A lone tryptophan sat in the middle of the target site, on a helix that ran from a hydrophobic stretch into one rich in arginines. The target was a resolvase/invertase-type recombinase catalytic domain-containing protein from Nitrososphaerota, possibly just one domain of it. The binder was a 63-residue minibinder with two helices joined by a loop.

Target: MSHLFRTVRIFFDIKYYQVFIMKYVMKYAFGYLRVSTDEQTVLNQKLVIEKWAQDNDYKILDFFEDSAISGKIPAIDRPAFKEMLSLVRSDRVDSVIVYELSRVGRTFWETLDAIKSIEKYSPLISCSPKEIFLQTTDPSVRKLMIGILTWVAEREREMLIQRTRDGMIRAKMAGKNIGRPKKTLDKDVLIKMLSQNIPRNKIAKNLGISKATLYNQIRMI

Starting design: DDDEIDEILQEYYDEIEDSLNIIAKILKKSKIKDKKIKKSFFNYIKKPYFEFFDSLYNYYKKR

This is the structural model for those sequences.
Amino acid sequence: MSHLFRTVRIFFDIKYYQVFIMKYVMKYAFGYLRVSTDEQTVLNQKLVIEKWAQDNDYKILDFFEDSAISGKIPAIDRPAFKEMLSLVRSDRVDSVIVYELSRVGRTFWETLDAIKSIEKYSPLISCSPKEIFLQTTDPSVRKLMIGILTWVAEREREMLIQRTRDGMIRAKMAGKNIGRPKKTLDKDVLIKMLSQNIPRNKIAKNLGISKATLYNQIRMI
Amino acid sequence: DDDEIDEILQEYYDEIEDSLNIIAKILKKSKIKDKKIKKSFFNYIKKPYFEFFDSLYNYYKKR
Repeated sequence: MSHLFRTVRIFFDIKYYQVFIMKYVMKYAFGYLRVSTDEQTVLNQKLVIEKWAQDNDYKILDFFEDSAISGKIPAIDRPAFKEMLSLVRSDRVDSVIVYELSRVGRTFWETLDAIKSIEKYSPLISCSPKEIFLQTTDPSVRKLMIGILTWVAEREREMLIQRTRDGMIRAKMAGKNIGRPKKTLDKDVLIKMLSQNIPRNKIAKNLGISKATLYNQIRMI
Repeated sequence: DDDEIDEILQEYYDEIEDSLNIIAKILKKSKIKDKKIKKSFFNYIKKPYFEFFDSLYNYYKKR
């Protein structure tokens, strides 16, 4: 009888410990979705996020969906993203989970801005196999990665500004030898500079055009 | 002049390679032990650098 009670007590203690550990490691997350038109893409994103969350002991509290929203619209200006971010700021979840980083940004800069806006409060996790570096939850590793991403972003921005200035130097050298400079604008350069939040007066100065000419080019994109 | 353009392009390529070498050293010495995470991260940051270089090459060479 004494051995039986001790065995039963040990068994209940083991079960209680397992329940405690499972409850203690349960994590809570928001899912973020962005689609332009395809309802099947919404269902696929949601399914992938739910499976990842289940496999990693996350409970999804809510999904925030920006439907019929172009990727050209910055994440911070999207209605559901803004709502999600305000709730992340106030109540904090253990993570925000997306299908892939292209859901929160078109460019490296837009994506980094979105990552940093969420990472102030909670980790941003990507389900993409190309982006598994965001699936670590170690805060010091994430801080190092965000620091490196920020440094990369600043270096690319500097190189983009330098490229525009070098193009102006090249045009001046051709103008001295040939005549009137061309006012042709490289739309890819302009789009990248706008996506990096470079001030428009600085863009106009670097491209050697008036602000009026710049605004006309922006409207034609 | 093509020689001047090539020198400019080489300067950008060298800056990209220097940046990637710095990051590779940081990752090697870091506490990040998971090789899949380090590879995924390095590939993520490497891609926009070389997309930028290709855009730059096209800007100066293929107008």

Every structure and outcome here reflects a computed picture of the interface rather than a laboratory measurement. Substitutions always refer to the binder, and each round was compared with the working design, the best one up to that point.

## Round 1: Tyr49→Met

Tyr49, in the binder's second helix, rested on the target's Val152 and Met159. Methionine here was predicted to be severely damaging, and the substitution was dropped. The variant could not be placed reliably on the target. A flexible chain may have supported this patch poorly, though no contacts were available to confirm that.

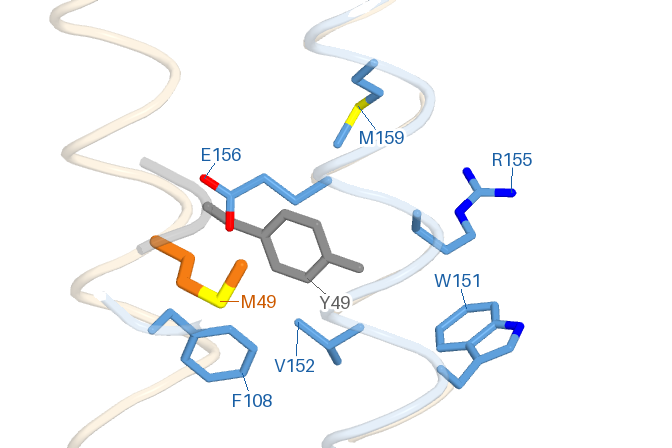
Tyr49→Met, laid onto the earlier pose near target Val152 and Met159, with the old side chain gray, the new one orange and target residues blue. Dashes in these pictures mark polar contacts in a single prediction; some don't hold up in repeat predictions, and the text doesn't count them.

## Round 2: Ser30→Val + Phe41→Val

Ser30, in the loop, only grazed target Leu144, while Phe41, in the second helix, lay against target Phe133, Met145, Ile148 and Leu149. The pair was predicted to be tolerated but offered no gain, so it was not kept. Val41 reached only Phe133 and Met145, and Val30 settled against Leu144. New hydrophobic contact may have offset what was lost.

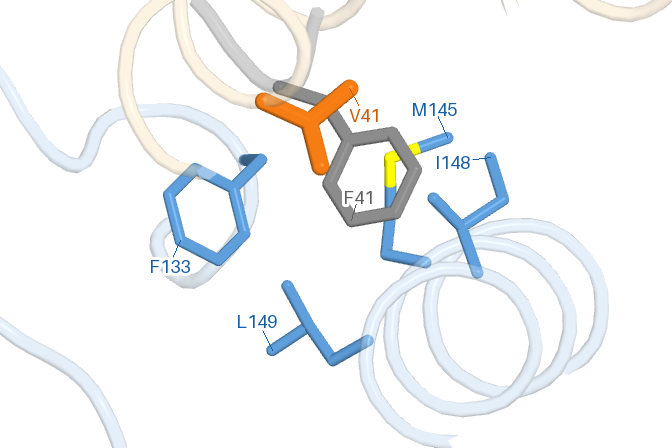
Phe41→Val beside target Phe133, Met145, Ile148 and Leu149.

## Round 3: Lys31→Phe

Lys31, in the loop, formed a salt bridge with target Asp138, hydrogen-bonded to Ser140 and touched Val141. With phenylalanine, the design scored about level, and lysine stayed. The ring lay across Ser140, Val141 and Leu144, apparently trading polar bonds for packing of similar worth.

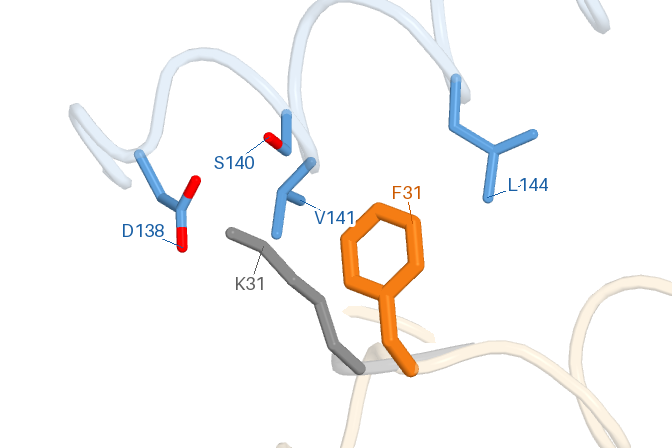
Lys31→Phe with target Asp138, Ser140, Val141 and Leu144.

## Round 4: Ile16→Gly + Tyr60→Phe

Ile16, in the first helix, touched target Met159. Tyr60, late in the second, hydrogen-bonded to the backbone of target Arg163 and Gly167 and leaned on Arg170. The modelled interface deteriorated sharply, and neither substitution was retained. Gly16 made no lasting contact, and Phe60, lacking the hydroxyl, kept only Arg170. Glycine also tends to loosen helices, so either change could have been responsible.

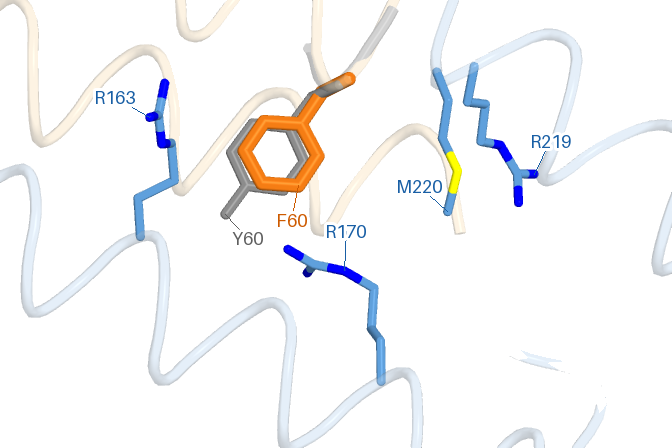
Tyr60→Phe near target Arg163 and Arg170, with the old binder laid onto the new pose.

## Round 5: Ser40→Trp + Phe41→Val

Ser40, in the second helix, nestled against target Ile132 and Phe133 and hydrogen-bonded to their backbone, while Phe41 covered its hydrophobic patch. This combination was computed to be highly unfavorable and was discarded. No dependable binding pose emerged. Since Val41 had been tolerated in round 2, tryptophan crowding a serine-sized space was the likelier cause, although Val30 was also absent this time.

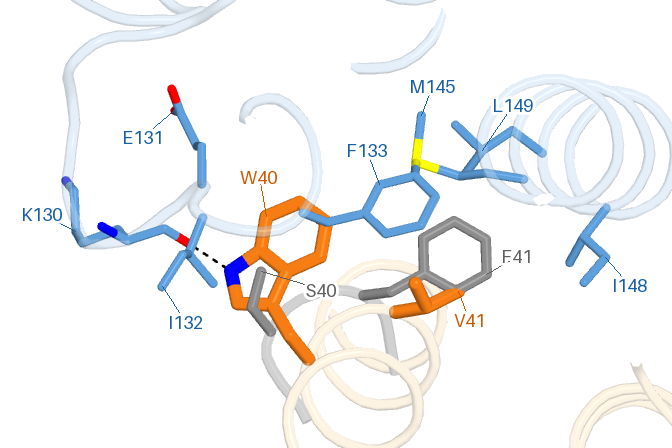
Ser40→Trp + Phe41→Val near target Ile132, Phe133 and Met145.

## Round 6: Leu27→Glu + Phe41→Leu

Leu27, in the first helix, just brushed target Ile148, one of Phe41's partners. The variant scored far below the working design, which stood. The binder shifted, Leu41 lost Ile148, and Glu27 found no stable partner. Binder Tyr12 and Ser19 also slipped off target Met159 and Trp151, respectively. A charge beside the hydrophobic patch plausibly did harm, but its effect was not isolated.

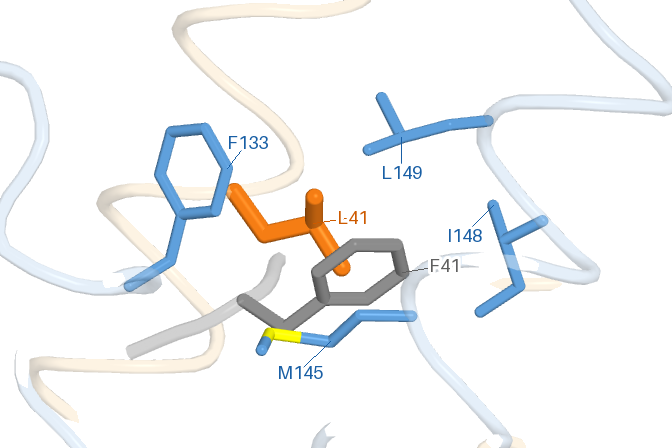
Phe41→Leu with target Phe133, Met145, Ile148 and Leu149.

## Round 7: Ser19→Glu + Leu27→Glu

Ser19, in the first helix, touched target Trp151 and hydrogen-bonded to Arg155, and Leu27 lay at the edge of Ile148. Together the glutamates were expected to reduce affinity, and they were set aside. Glu19 formed a salt bridge with Arg155 and touched Met159 but left Trp151. The pose moved again, and binder Ile23 lost Ile148. Glu27, common to both shifted variants, became the main suspect.

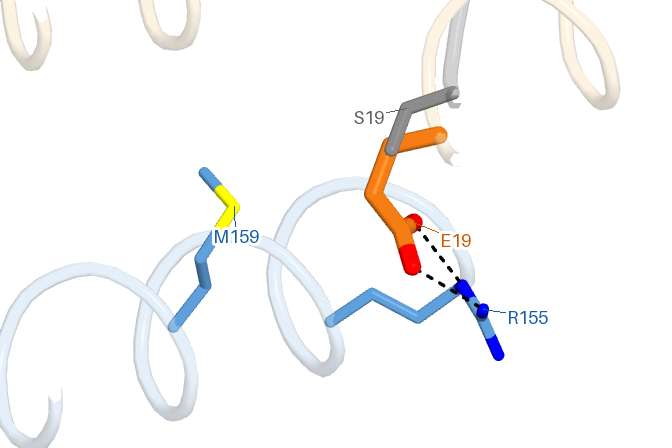
Ser19→Glu with target Arg155 and Met159, the old binder laid onto the new pose.

## Round 8: Ile22→Val + Tyr49→Leu

Ile22, in the first helix, sat against target Trp151, and Tyr49 spanned Val152 and Met159. The modelled interface was essentially as good as before, and the working design was unchanged. Val22 still reached Trp151, while Leu49 held only Val152. Position 49 therefore seemed not to need a ring, and the contacts did not explain why methionine had fared so differently.

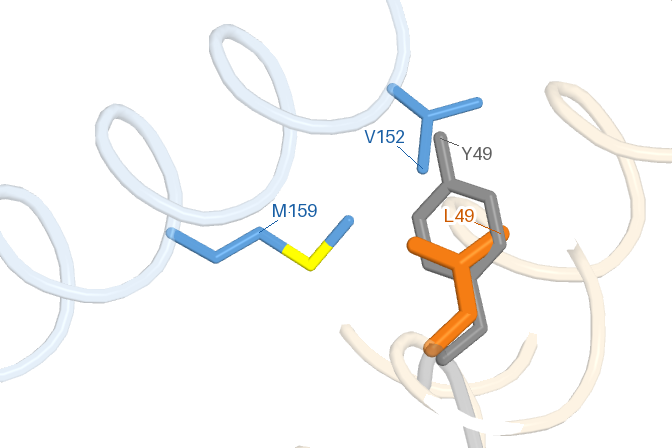
Tyr49→Leu with target Val152 and Met159, the old binder laid onto the new pose.

## Round 9: Phe41→Ala

Phe41, which bridged target Phe133, Met145, Ile148 and Leu149, was here changed alone. Alanine was computed to be unfavorable, so phenylalanine remained. Ala41 lost Ile148 and Leu149. Binder Ile26 and Leu27 closed in on Ile148, but probably could not replace the buried bulk. Valine had reached the same partners as alanine, so its extra size or the accompanying Val30 may have helped in round 2.

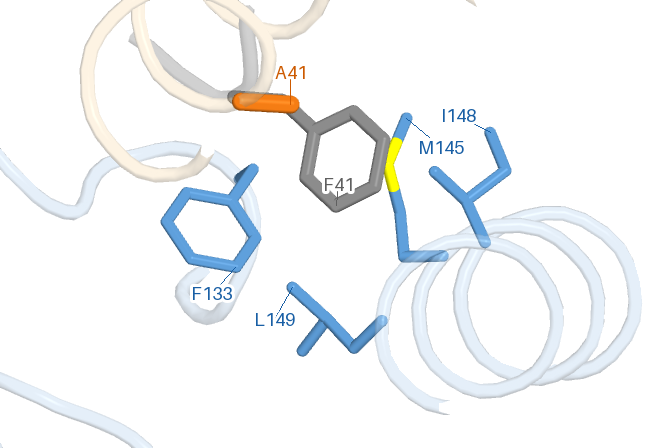
Phe41→Ala facing target Phe133, Met145, Ile148 and Leu149.

## Round 10: Ser19→Pro + Leu56→Met

Ser19 met target Trp151 and Arg155, and Leu56, in the second helix, rested on Arg163. The pair was predicted to be damaging and went no further. Pro19 kept Trp151 but lost Arg155, Met56 had no consistent contact, and binder Tyr12 lost its hydrogen bonds to target Gln162 and Asp166. Proline may have distorted the helix, although the methionine could have contributed.

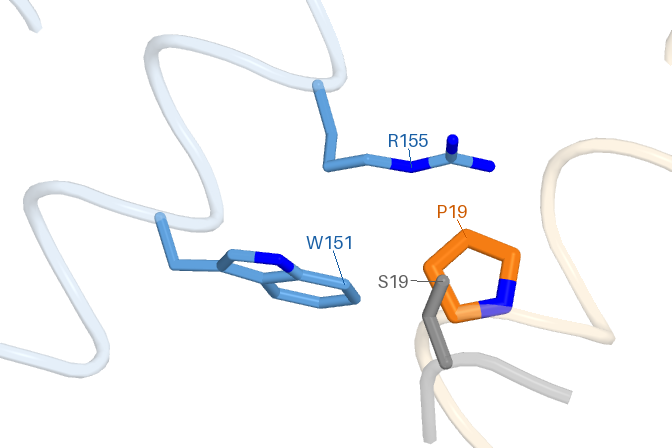
Ser19→Pro beside target Trp151 and Arg155.

## Round 11: Ser19→Asp

Ser19, with its contact to target Trp151 and hydrogen bond to Arg155, was now replaced alone. Aspartate was expected to enhance affinity, and this variant became the working design. Asp19 formed a salt bridge with Arg155 while staying against Trp151, and binder Phe52 gained contact with target Arg163. The short acid seemingly supplied a complementary charge without giving up the tryptophan, which Glu19 had left in round 7.

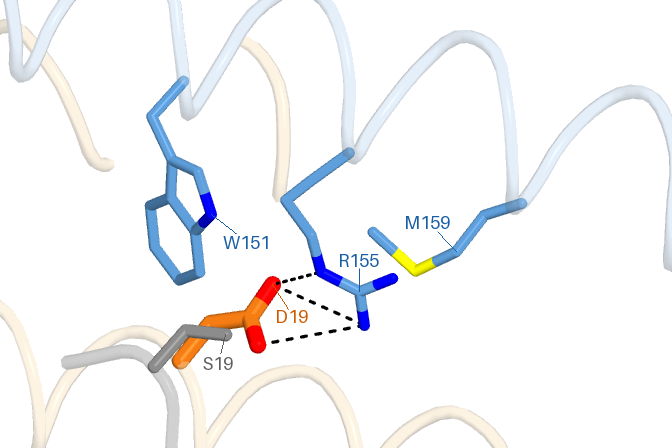
Ser19→Asp with target Trp151, Arg155 and Met159.

## Round 12: Glu11→Gly + Tyr59→Trp

Glu11, in the first helix, had no regular target partner. Tyr59, in the second, touched target Arg163 and Asp186 in the new working design. The substitutions were computed to be neutral and were not adopted. Gly11 remained out of contact and Trp59 only skimmed Arg163, suggesting that neither position bore much load.

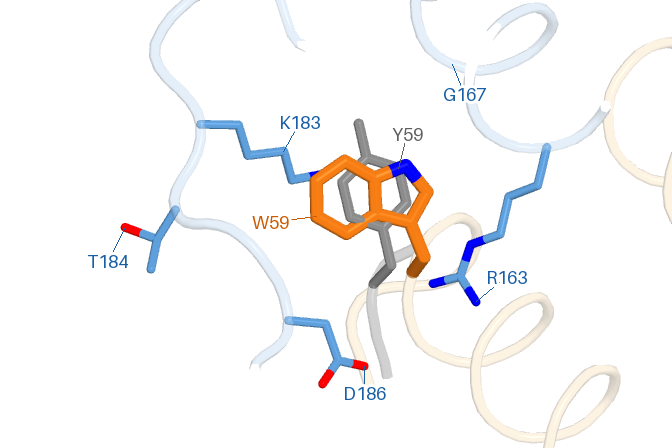
Tyr59→Trp near target Arg163 and Asp186.

## Round 13: Asp19→Glu + Phe41→Arg

Asp19 paired with target Arg155 beside Trp151, and Phe41 lay on the patch around Met145. The variant fell far below the working design and was rejected. It yielded no trustworthy pose. Burying arginine among hydrophobic side chains was the probable cause, though the longer acid at 19 could not be cleared.

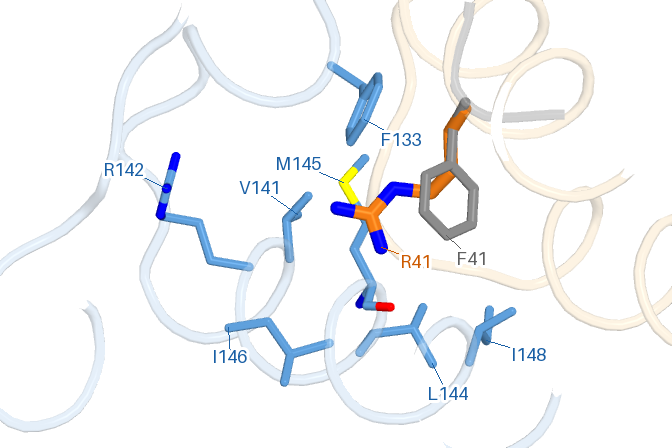
Phe41→Arg, laid onto the earlier pose near target Phe133, Met145 and Ile148.

## Round 14: Lys31→Arg + Arg63→Asp

Lys31 now hydrogen-bonded to target Ser140 and touched Val141, while the binder's terminal Arg63 had no persistent contact. The modelled interface neither improved nor deteriorated appreciably, so both original residues stayed. Arg31 kept Ser140, lost Val141 and formed a salt bridge with target Asp138, and Asp63 paired with target Lys183. Such peripheral charge pairs may add little because water competes for them.

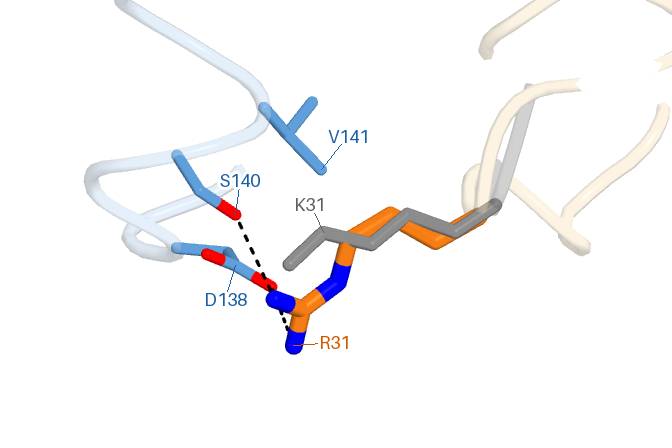
Lys31→Arg with target Asp138, Ser140 and Val141.

## Round 15: Lys31→Tyr + Pro48→Glu

Lys31 contacted target Ser140 and Val141, and Pro48, within the second helix, touched target Phe108. The pair was predicted to be advantageous and was carried forward. Tyr31 lay against Ser140 and Val141 and hydrogen-bonded to the Ser140 backbone, a bond Phe31 had lacked. Glu48 kept Phe108 and reached target Glu156, despite their like charges. Removing proline may have steadied the helix, but neither substitution could be credited alone.

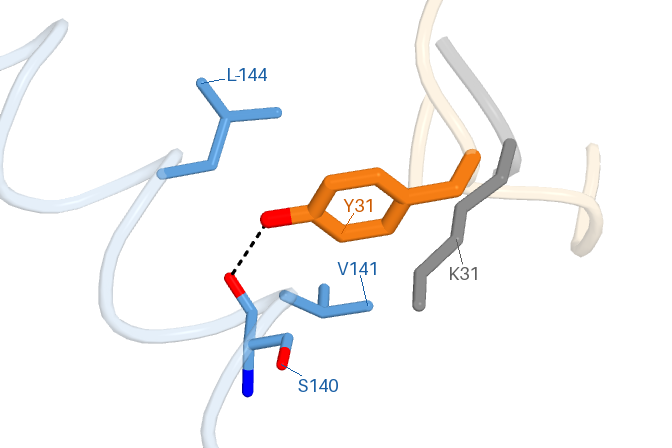
Lys31→Tyr with target Ser140, Val141 and Leu144, the old binder laid onto the new pose.

## The final design and what the target wants

The best design overall carried Ser19→Asp + Lys31→Tyr + Pro48→Glu. It scored far above the start, with a confidently predicted interface.

Final design: DDDEIDEILQEYYDEIEDDLNIIAKILKKSYIKDKKIKKSFFNYIKKEYFEFFDSLYNYYKKR

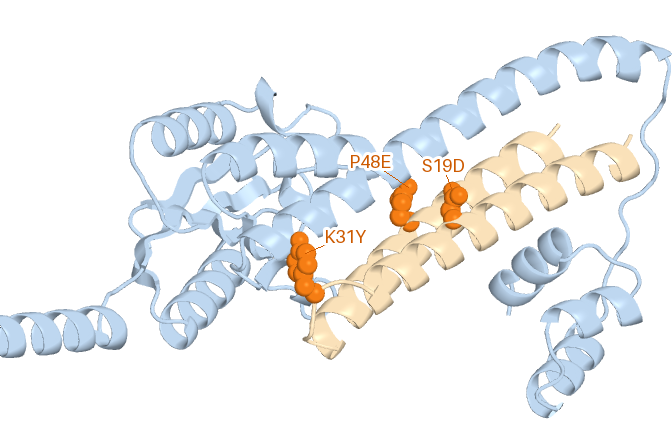
The final complex, with the target pale blue, the binder pale orange and side chains that differ from the start as orange spheres.

The predictions favored a hydrophobic core, with binder Phe41 on target Phe133, Met145, Ile148 and Leu149, and binder Tyr44 alongside on Leu101 and Phe108. Binder Ile22 and Ile23 covered target Trp151, and tyrosine or leucine at 49 covered Val152. Around target Met159 and Arg163, binder Tyr12, Ile16, Phe52, Leu56 and Tyr60 completed the surface, though none was tested alone.

Among polar contacts, the predictions most clearly favored aspartate at binder position 19, facing target Arg155. They also supported a small hydrogen-bonding residue at 40, and tyrosine at 31 together with glutamate in place of Pro48. Extra salt bridges at the edges brought no computed gain.

The predictions argued against alanine at 41 and methionine at 49. On the weaker evidence of paired substitutions, they also disfavored charge at 27 or 41, bulk at 40, proline at 19, and glycine at 16 combined with loss of the Tyr60 hydroxyl.